The target was a DUF1825 domain-containing protein.

Target sequence: MSFFQSELVRGDIQEMIELQQFCFRSAMNFVLLNDERKLDYIDKLELLIEKQKLFHFRIKLSEDPEAKSVLESMKQGIVMLGATPDMTIEEMFDELLEKVVVMRQQLEAKG

Starting nanobody, numbered sequentially like the target: DVQLVESGGGLVQPGGSLRLSCAASGDIFSIIVMGWYRQAPGKQRELVATISKGGSTDYADSVKGRFTISRDNAKNTVYLQMNSLRPEDTAVYYCNALLLLFGFLFALYWGQGTLVTVSS

Predicted structure:
């Protein structure tokens, strides 16, 4: 059984997919959201990033060759998306979480 | 995007065999798991079998020993060989694919379904 076939991992993936869909829809409609809905979006975005970070950590610790293969694809993916050659996946997630902090501060300053 | 097209459904007598196919097209290199689910009338959709990119297989207890999932990488097609069919195997069978995009985004795609009827 591959890392990705377990019921626990499938459950975690489903939760992330639902958060991804919510976040995508909210981002597309962001200007139309009132402050409560903007804050809800920011909360869900933070949750999604935290879940991705935890999931990455579990992949990193896995002995499964398929998980290791996916880890290499993740490393290549962040470089293709513009990360510097020396940036780790962990540093990228931390940078994304810092951006969420800035988004929240900007919303609170308006309000 | 991935498109999944199931085929091979039909009417078969108890004890018979049937082979379902699921042809994948589009962004197939992002696929990390493919599987078969089924939904009988009045029941929830349930997992039947999965196959990972590396070829690892997993089966629901109700089909172990009777069903076999396999893959032909040249055709980007996943098969479900169903042997020793029983009336309780009657359902619409759906193929799905789990993708990992850009290293971080999971996506789940479903086929349209193919009807399998096991009846005298």
């Amino acid at each position: 059984m591959s890392f990705f076939q377990s019921e626990l991992v499938r459950g975690d993936i489903q939760e992330m997919i639902e958060l991804q869909q919510f976040c995508f829809r909210s981002a597309m409609n962001f200007v139309l959201l009132n402050d409560e809905r903007k804050l809800d979006y920011i909360d869900k975005l933070e949750l999604l990033i935290e879940k991705q970070k935890l999931f990455h950590f579990r992949i990193k610790l896995s002995e499964d060759p398929e998980a290791k293969s996916v880890l290499e694809s993740m490393k290549q993916g962040i470089v293709m998306l513009g990360a510097t050659p020396d940036m780790t996946i962990e540093e990228m997630f931390d940078e994304l979480l810092e951006k969420v902090v800035v988004m929240r501060q900007q919303l609170e300053a308006k309000g | 995007d991935v498109q999944l097209v199931e085929s091979g459904g039909g009417l078969v007598q108890p004890g018979g065999s049937l082979r379902l196919s699921c042809a994948a097209s589009g962004d197939i290199f992002s696929i990390i798991v493919m599987g078969w689910y089924r939904q009988a009338p009045g029941k929830q959709r349930e997992l039947v079998a999965t196959i990972s990119k590396g070829g690892s297989t997993d089966y629901a207890d109700s089909v172990k020993g009777r069903f076999t999932i396999s893959r032909d990488n040249a055709k980007n097609t996943v098969y479900l060989q169903m042997n020793s069919l029983r009336p309780e195997d009657t359902a619409v069978y759906y193929c799905n694919a789990l993708l990992l995009l850009f290293g971080f985004l999971f996506a789940l795609y479903w086929g349209q379904g193919t009807l399998v009827t096991v009846s005298s």

All the structures and binding outcomes described here came from computation, not measurement.

The first step combined G54S in CDR2 with F104I in CDR3. The Gly54 backbone hydrogen-bonded to target Glu66, while Phe104 lay among target Met74, Ile78, Leu81, Met92 and Phe93, with a backbone hydrogen bond to Gln52. The variant was predicted to bind less strongly, so the starting design remained the reference, the best so far. No reliable pose emerged. Isoleucine may have filled that hydrophobic pocket poorly, though either swap could have been responsible.

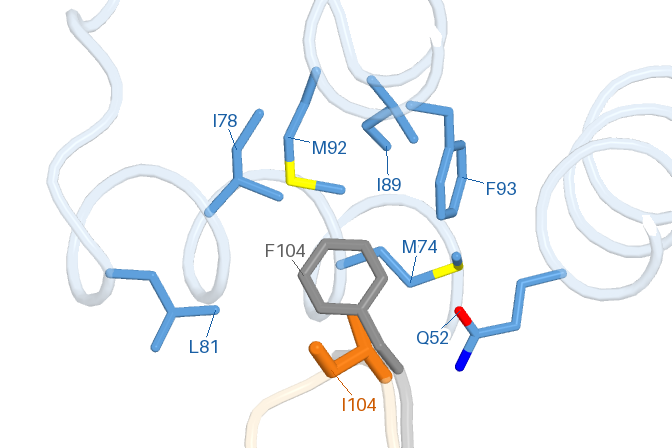
F104I, with the old side chain gray, the new one orange, and target residues including Met74, Leu81 and Phe93 blue. Dashes in these pictures mark polar contacts in a single prediction; the discussion ignores those that don't recur across predictions.

Next came L98W and A107V in CDR3, where Leu98 rested against target Ile13 and Ala107 grazed target Ile17. The predicted binding outlook was strongly negative, and the complex could not be modelled with confidence. Both swaps added bulk facing one helix, perhaps more than would fit.

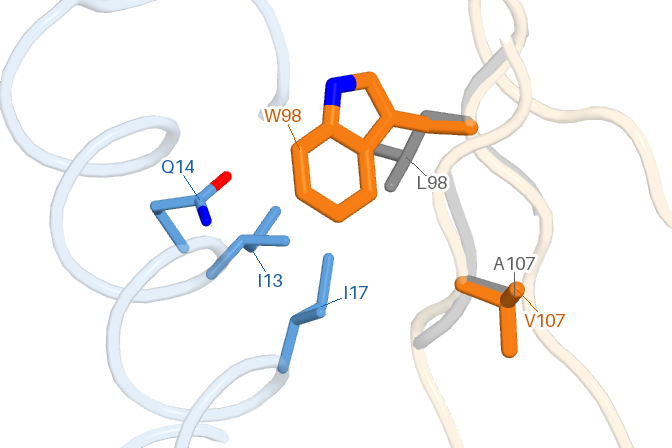
L98W and A107V overlaid on the reference pose, beside target Ile13, Gln14 and Ile17.

S52T and D58E altered CDR2, where Ser52 hydrogen-bonded to target Glu66 and Asp58 lay against target Met1. The modelled binder held the target about as firmly, and the reference stood. Thr52 kept the hydrogen bond and both new residues touched target Gln5, but binder Ser56 lost its bonds to the backbone of target Met1 and Ser2. Gains and losses may have cancelled.

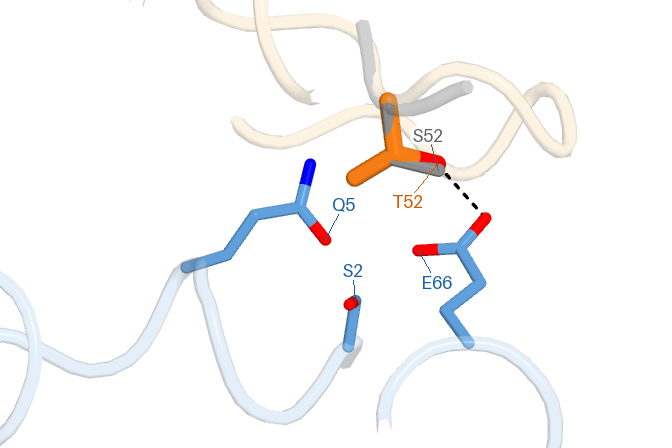
S52T with target Ser2, Gln5 and Glu66.

M34T changed a CDR1 residue with no lasting target contact. Against the reference, it was predicted to give a better binder, and it was carried forward. Thr34 made no lasting contact either, so the interface offered no explanation. This position usually points into a nanobody's core, where it might influence how the loops sit.

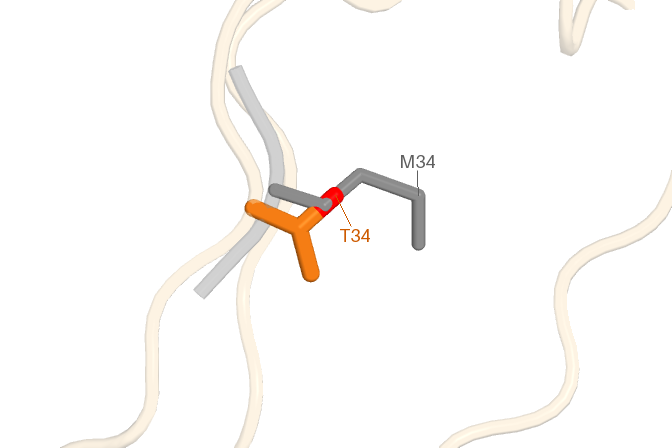
M34T, with no target residue near enough to show.

The following step paired L98F with G103S in CDR3. Leu98 touched target Ile13, and Gly103 skimmed target Val70, Ser73 and Met74. The predicted interaction was greatly weakened, with no dependable pose. A ring at 98 may have crowded the surface, or the loop may have needed glycine's flexibility.

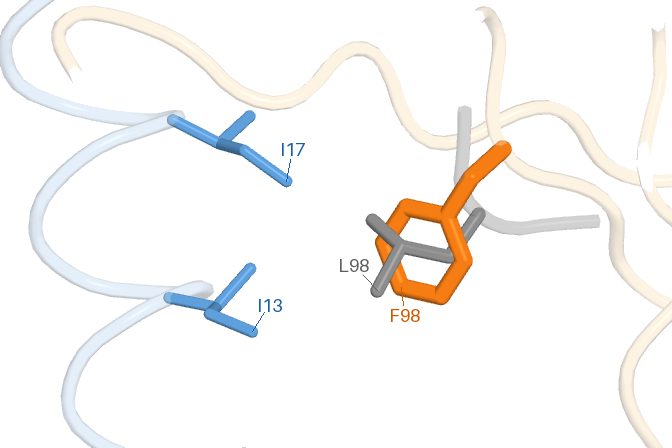
L98F superposed on the reference pose, near target Ile13 and Ile17.

S52Y and F104M replaced the serine bonded to target Glu66 and the phenylalanine then resting on target Leu81. This variant was expected to bind far less strongly, and its placement was uncertain. Tyrosine could have been too long for serine's hydrogen bond, and flexible methionine a poor substitute for a rigid ring.

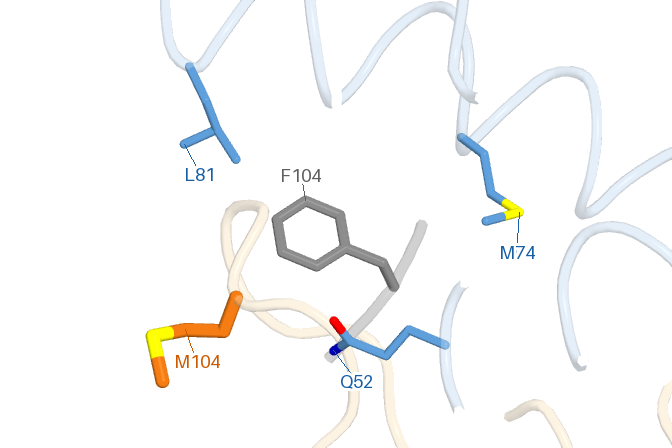
F104M overlaid on the reference pose, with target Gln52, Met74 and Leu81.

G54S was then combined with L108F. Gly54 bonded through its backbone to target Glu66, and Leu108 in CDR3 brushed target Gln14 and Ile17. The computed binding outlook was negative. Yet Ser54 added a hydrogen bond to Glu66, Phe108 lay against target Arg10, Ile13, Gln14 and Ile17, and binder Tyr37 and Asn96 bonded to Arg10. Meanwhile, binder Ser56 lost target Ser2 and binder Phe106 lost target Met16, so the new contacts may have come at the expense of better ones. Since Ser54 allowed a pose here, F104I seemed the likelier reason for its absence in the first step.

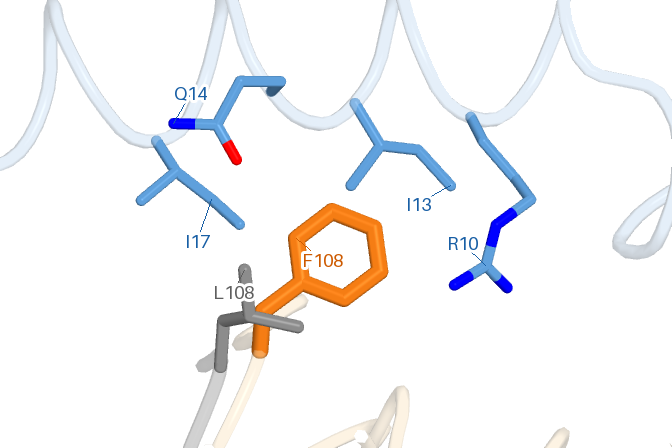
L108F against target Arg10, Ile13, Gln14 and Ile17.

In the next step, L98F accompanied F102Y. Leu98 contacted target Ile13, while Phe102 in CDR3 lightly touched target Ser73, Gly77 and Leu81. The binder was predicted to hold the target much less firmly, and no trustworthy pose was found. The recurring ring at 98 was suspect, although tyrosine's added hydroxyl could also have hurt.

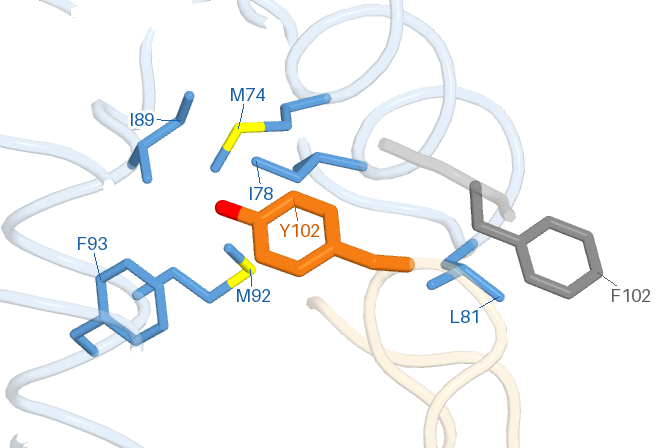
F102Y with target residues including Met74, Ile78 and Leu81.

I28T and L105F changed Ile28 in CDR1, which had no persistent target contact, and Leu105 in CDR3, which leaned on target Gln20. The pair was predicted to make a better binder and became the reference. Thr28 stayed off the interface, Phe105 kept the Gln20 contact, and binder Phe102 now reached target Met80. The larger ring may have settled the loop, but the contributions of the two swaps could not be separated.

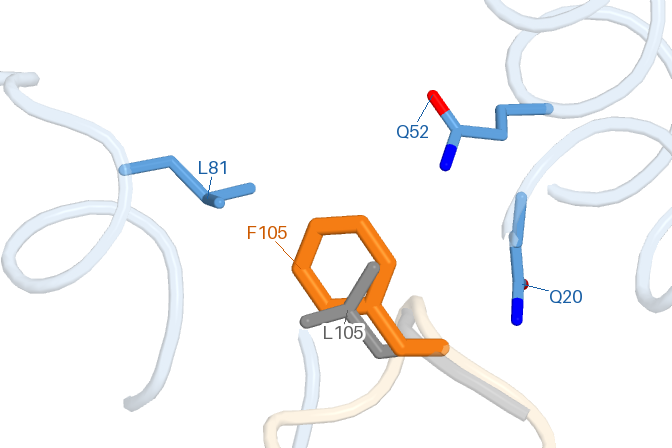
L105F beside target Gln20, Gln52 and Leu81.

S52Y and L98Y then put tyrosines in place of the residues contacting target Glu66 and Ile13, respectively. The computed interaction was severely weakened, leaving the pose unresolved. As in earlier pairings, either site may have lacked room for an aromatic ring.

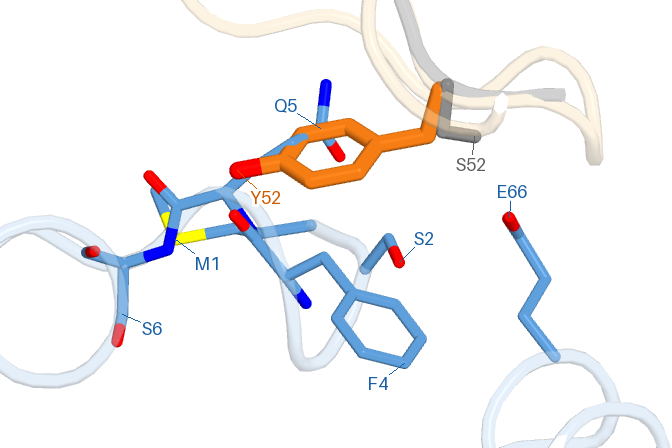
S52Y laid over the reference pose, near target Phe4, Gln5 and Glu66.

The next swaps were I32L and F104W. Ile32 in CDR1 sat against target Phe4, and Phe104 against target Met74, Ile78, Ile89, Met92 and Phe93. The variant was predicted to bind more strongly, and both swaps were kept. Leu32 touched target Val70 as well as Phe4, and binder Val33 gained target Gln5. Trp104 no longer touched Ile78 but extended to target Gln52, His56, Gly77 and Leu81, and hydrogen-bonded to the Met74 backbone. An indole offers both a broad hydrophobic face and an NH donor, which plausibly suited this pocket, though Leu32 may have shared the credit.

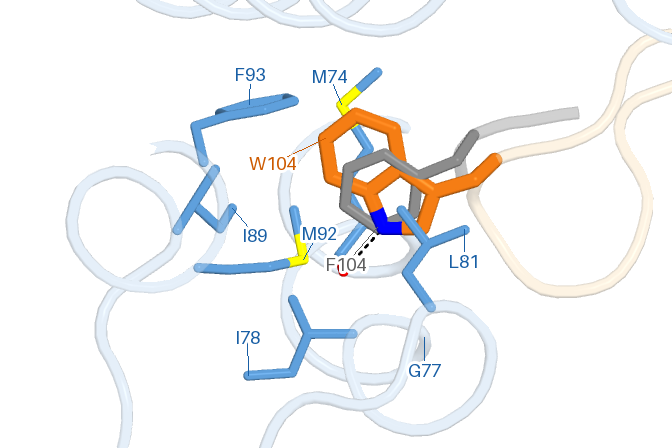
F104W among target residues including Met74, Gly77, Leu81, Met92 and Phe93.

T57I and L100N followed. Thr57 in CDR2 only grazed target Gln5, and Leu100 in CDR3 rested on target Val70. The predicted outlook for binding was negative. Both contacts persisted, and the backbones of binder Gly103 and Trp104 gained hydrogen bonds to target Ser73 and Gln20, respectively. However, Trp104 lost target Gly77 and Met92, and binder Phe105 lost Gln20, suggesting that CDR3 had shifted to a poorer fit.

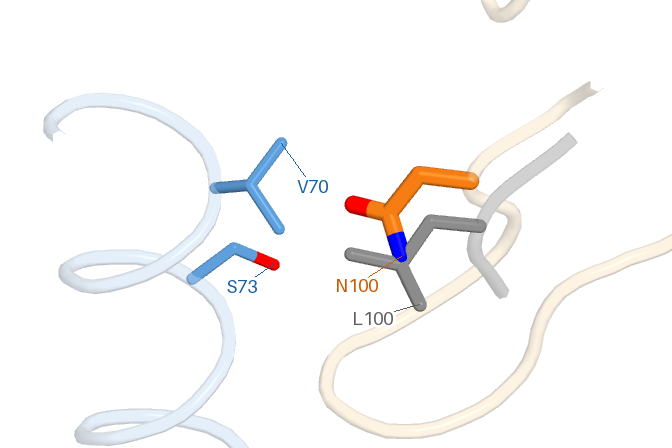
L100N near target Val70 and Ser73.

S52G and W104N removed the serine contacting target Gln5 and Glu66 and the tryptophan filling the pocket around target Met74. The binder was expected to hold the target far less firmly, and it could not be placed reliably. Glycine has no hydroxyl to offer Glu66, and a small, polar asparagine would presumably leave the pocket largely empty.

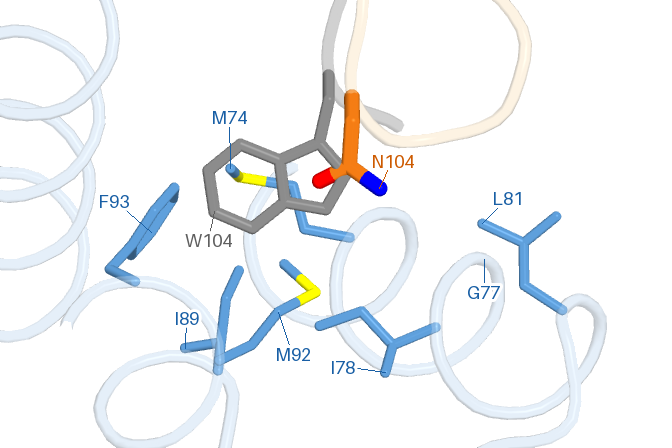
W104N with target residues including Met74, Leu81, Met92 and Phe93.

T57I was then tested alone, again replacing a threonine in marginal contact with target Gln5. It was predicted to leave binding essentially unchanged and was not kept. Ile57 was just as peripheral, which pointed to L100N as the likelier cause of the decline when the two were paired.

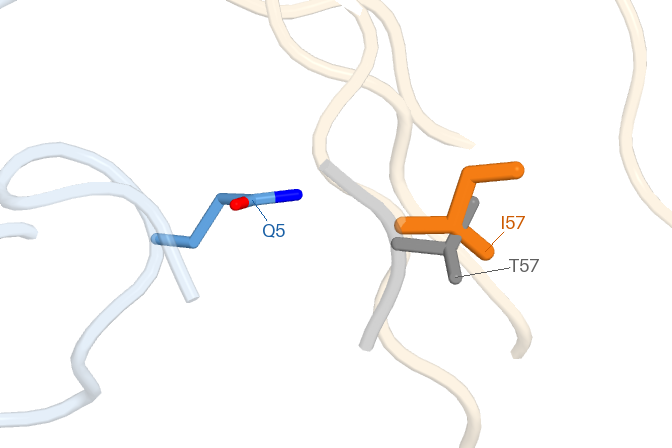
T57I beside target Gln5.

T50I and G55V both fell in CDR2. Thr50 hydrogen-bonded to target Gln5 through side chain and backbone, and Gly55 lay just within reach of target Glu66. The predicted interaction was greatly weakened, and no convincing pose remained. Isoleucine cannot make threonine's side-chain bond, and valine may have strained the turn.

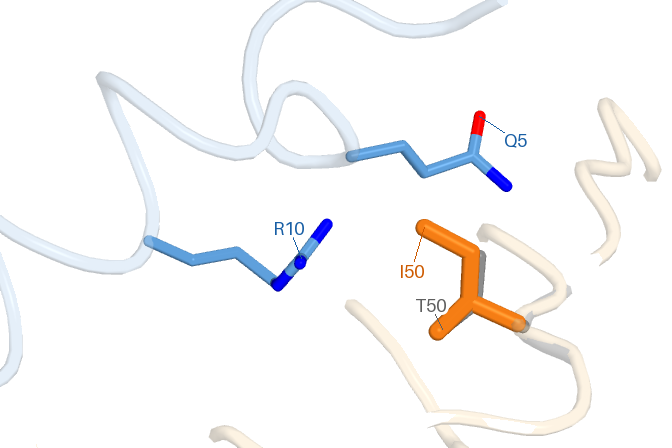
T50I superposed on the reference pose, with target Gln5 and Arg10.

S56G was paired with F106Y. Ser56 in CDR2 hydrogen-bonded to target Gln5 and the backbone of Met1 and Ser2. Phe106 in CDR3 nestled among target Ile13, Met16, Ile17 and Phe55, its backbone bonded to Gln20. The variant was computed to bind less strongly. Tyr106 kept those contacts, but Gly56 retained only the backbone bond to Gln5. Binder Phe102 also lost target Met80, and Trp104 lost target Gln52 and His56. The missing serine hydroxyl was a plausible cause, though tyrosine may have nudged CDR3.

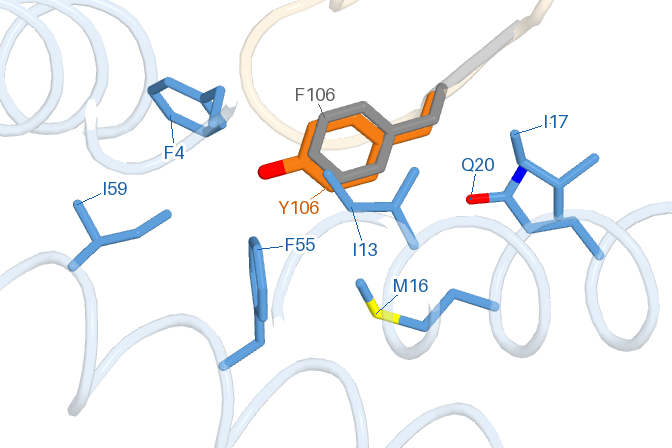
F106Y among target residues including Ile13, Met16, Ile17 and Phe55.

L100N next appeared with L101E. Leu100 lay on target Val70, while its neighbour Leu101 had no stable target contact. The computed binding outlook was positive, and this became the reference. Asn100 only brushed Val70, and Glu101 stayed clear of the target. Binder Phe105 traded target Gln20 for Met80, Phe106 gained target Phe4, and Ser56 lost its bond to target Ser2. Given the earlier result with L100N, the gain probably depended on Glu101, alone or with Asn100. A charged residue at an apparently exposed position may have helped orient the loop.

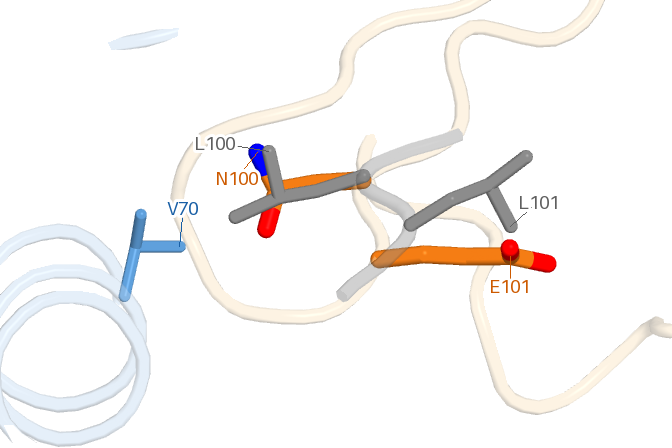
L100N and L101E near target Val70.

S52Y was then joined by L108T. Ser52 contacted target Gln5 and Glu66, and Leu108 skimmed target Gln14 and Ile17. The modelled binder held the target much less firmly, without a well-defined pose. Every variant carrying Tyr52 had fared this way, suggesting a cramped site, although that swap was never tested alone.

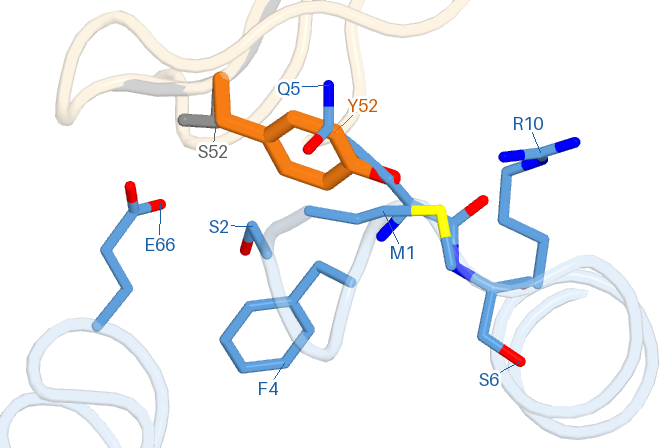
S52Y overlaid on the reference pose, with target residues including Phe4, Gln5 and Glu66.

F102W and F106L changed Phe102, which rested on target Met80, and Phe106, which sat among target Phe4, Ile13, Met16, Ile17 and Phe55. They were predicted to make a far poorer binder, with no credible pose. Leucine may have underfilled the site at 106, or tryptophan may have crowded the one at 102.

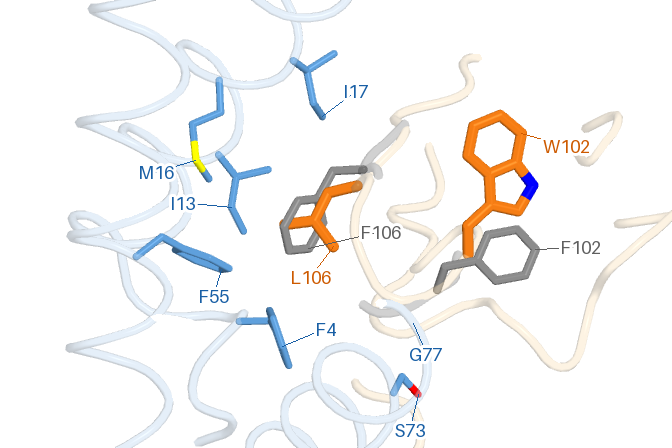
F102W and F106L with target residues including Phe4, Ile13, Met16, Phe55 and Gly77.

The best design was therefore the reference carrying I28T, I32L, M34T, L100N, L101E, F104W and L105F. It was predicted to bind far better than the start, and its interface was modelled with confidence.

Final sequence: DVQLVESGGGLVQPGGSLRLSCAASGDTFSILVTGWYRQAPGKQRELVATISKGGSTDYADSVKGRFTISRDNAKNTVYLQMNSLRPEDTAVYYCNALLNEFGWFFALYWGQGTLVTVSS

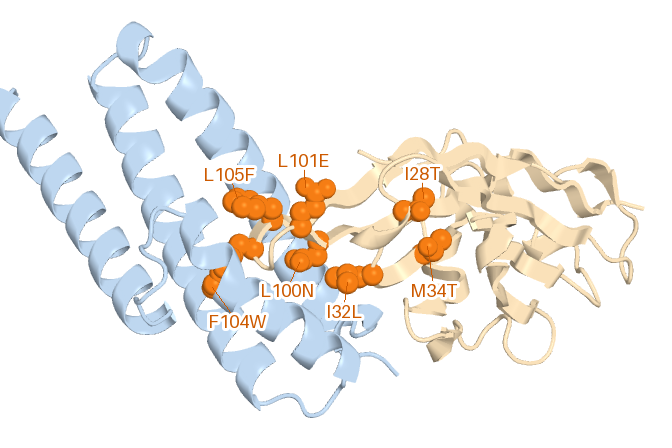
The final complex, with the target pale blue, the binder pale orange and the side chains changed from the start as orange spheres.

Overall, the predictions favored aromatic CDR3 side chains against the target's hydrophobic helical surfaces. The best arrangement had tryptophan at binder position 104 in the pocket lined by target Met74, Ile78, Leu81, Met92 and Phe93, and phenylalanine at 106 against target Phe4, Ile13, Met16, Ile17 and Phe55. Binder Phe102 and Phe105 covered target Met80, while the aliphatic Leu32, Val33 and Leu98 met target Phe4 and Ile13.

In CDR2, the predictions favored small hydroxyl-bearing residues at 50, 52 and 56, hydrogen-bonding to target Gln5, Glu66 and the N-terminal backbone, with glycines retained at 54 and 55. Polar residues at binder positions 28, 34, 100 and 101 accompanied predicted gains despite little or no direct contact. The changes to avoid appeared to be rings at 52 or 98, non-aromatic residues at 104 or 106, and loss of the CDR2 hydroxyls, although all of these were tested only alongside other swaps.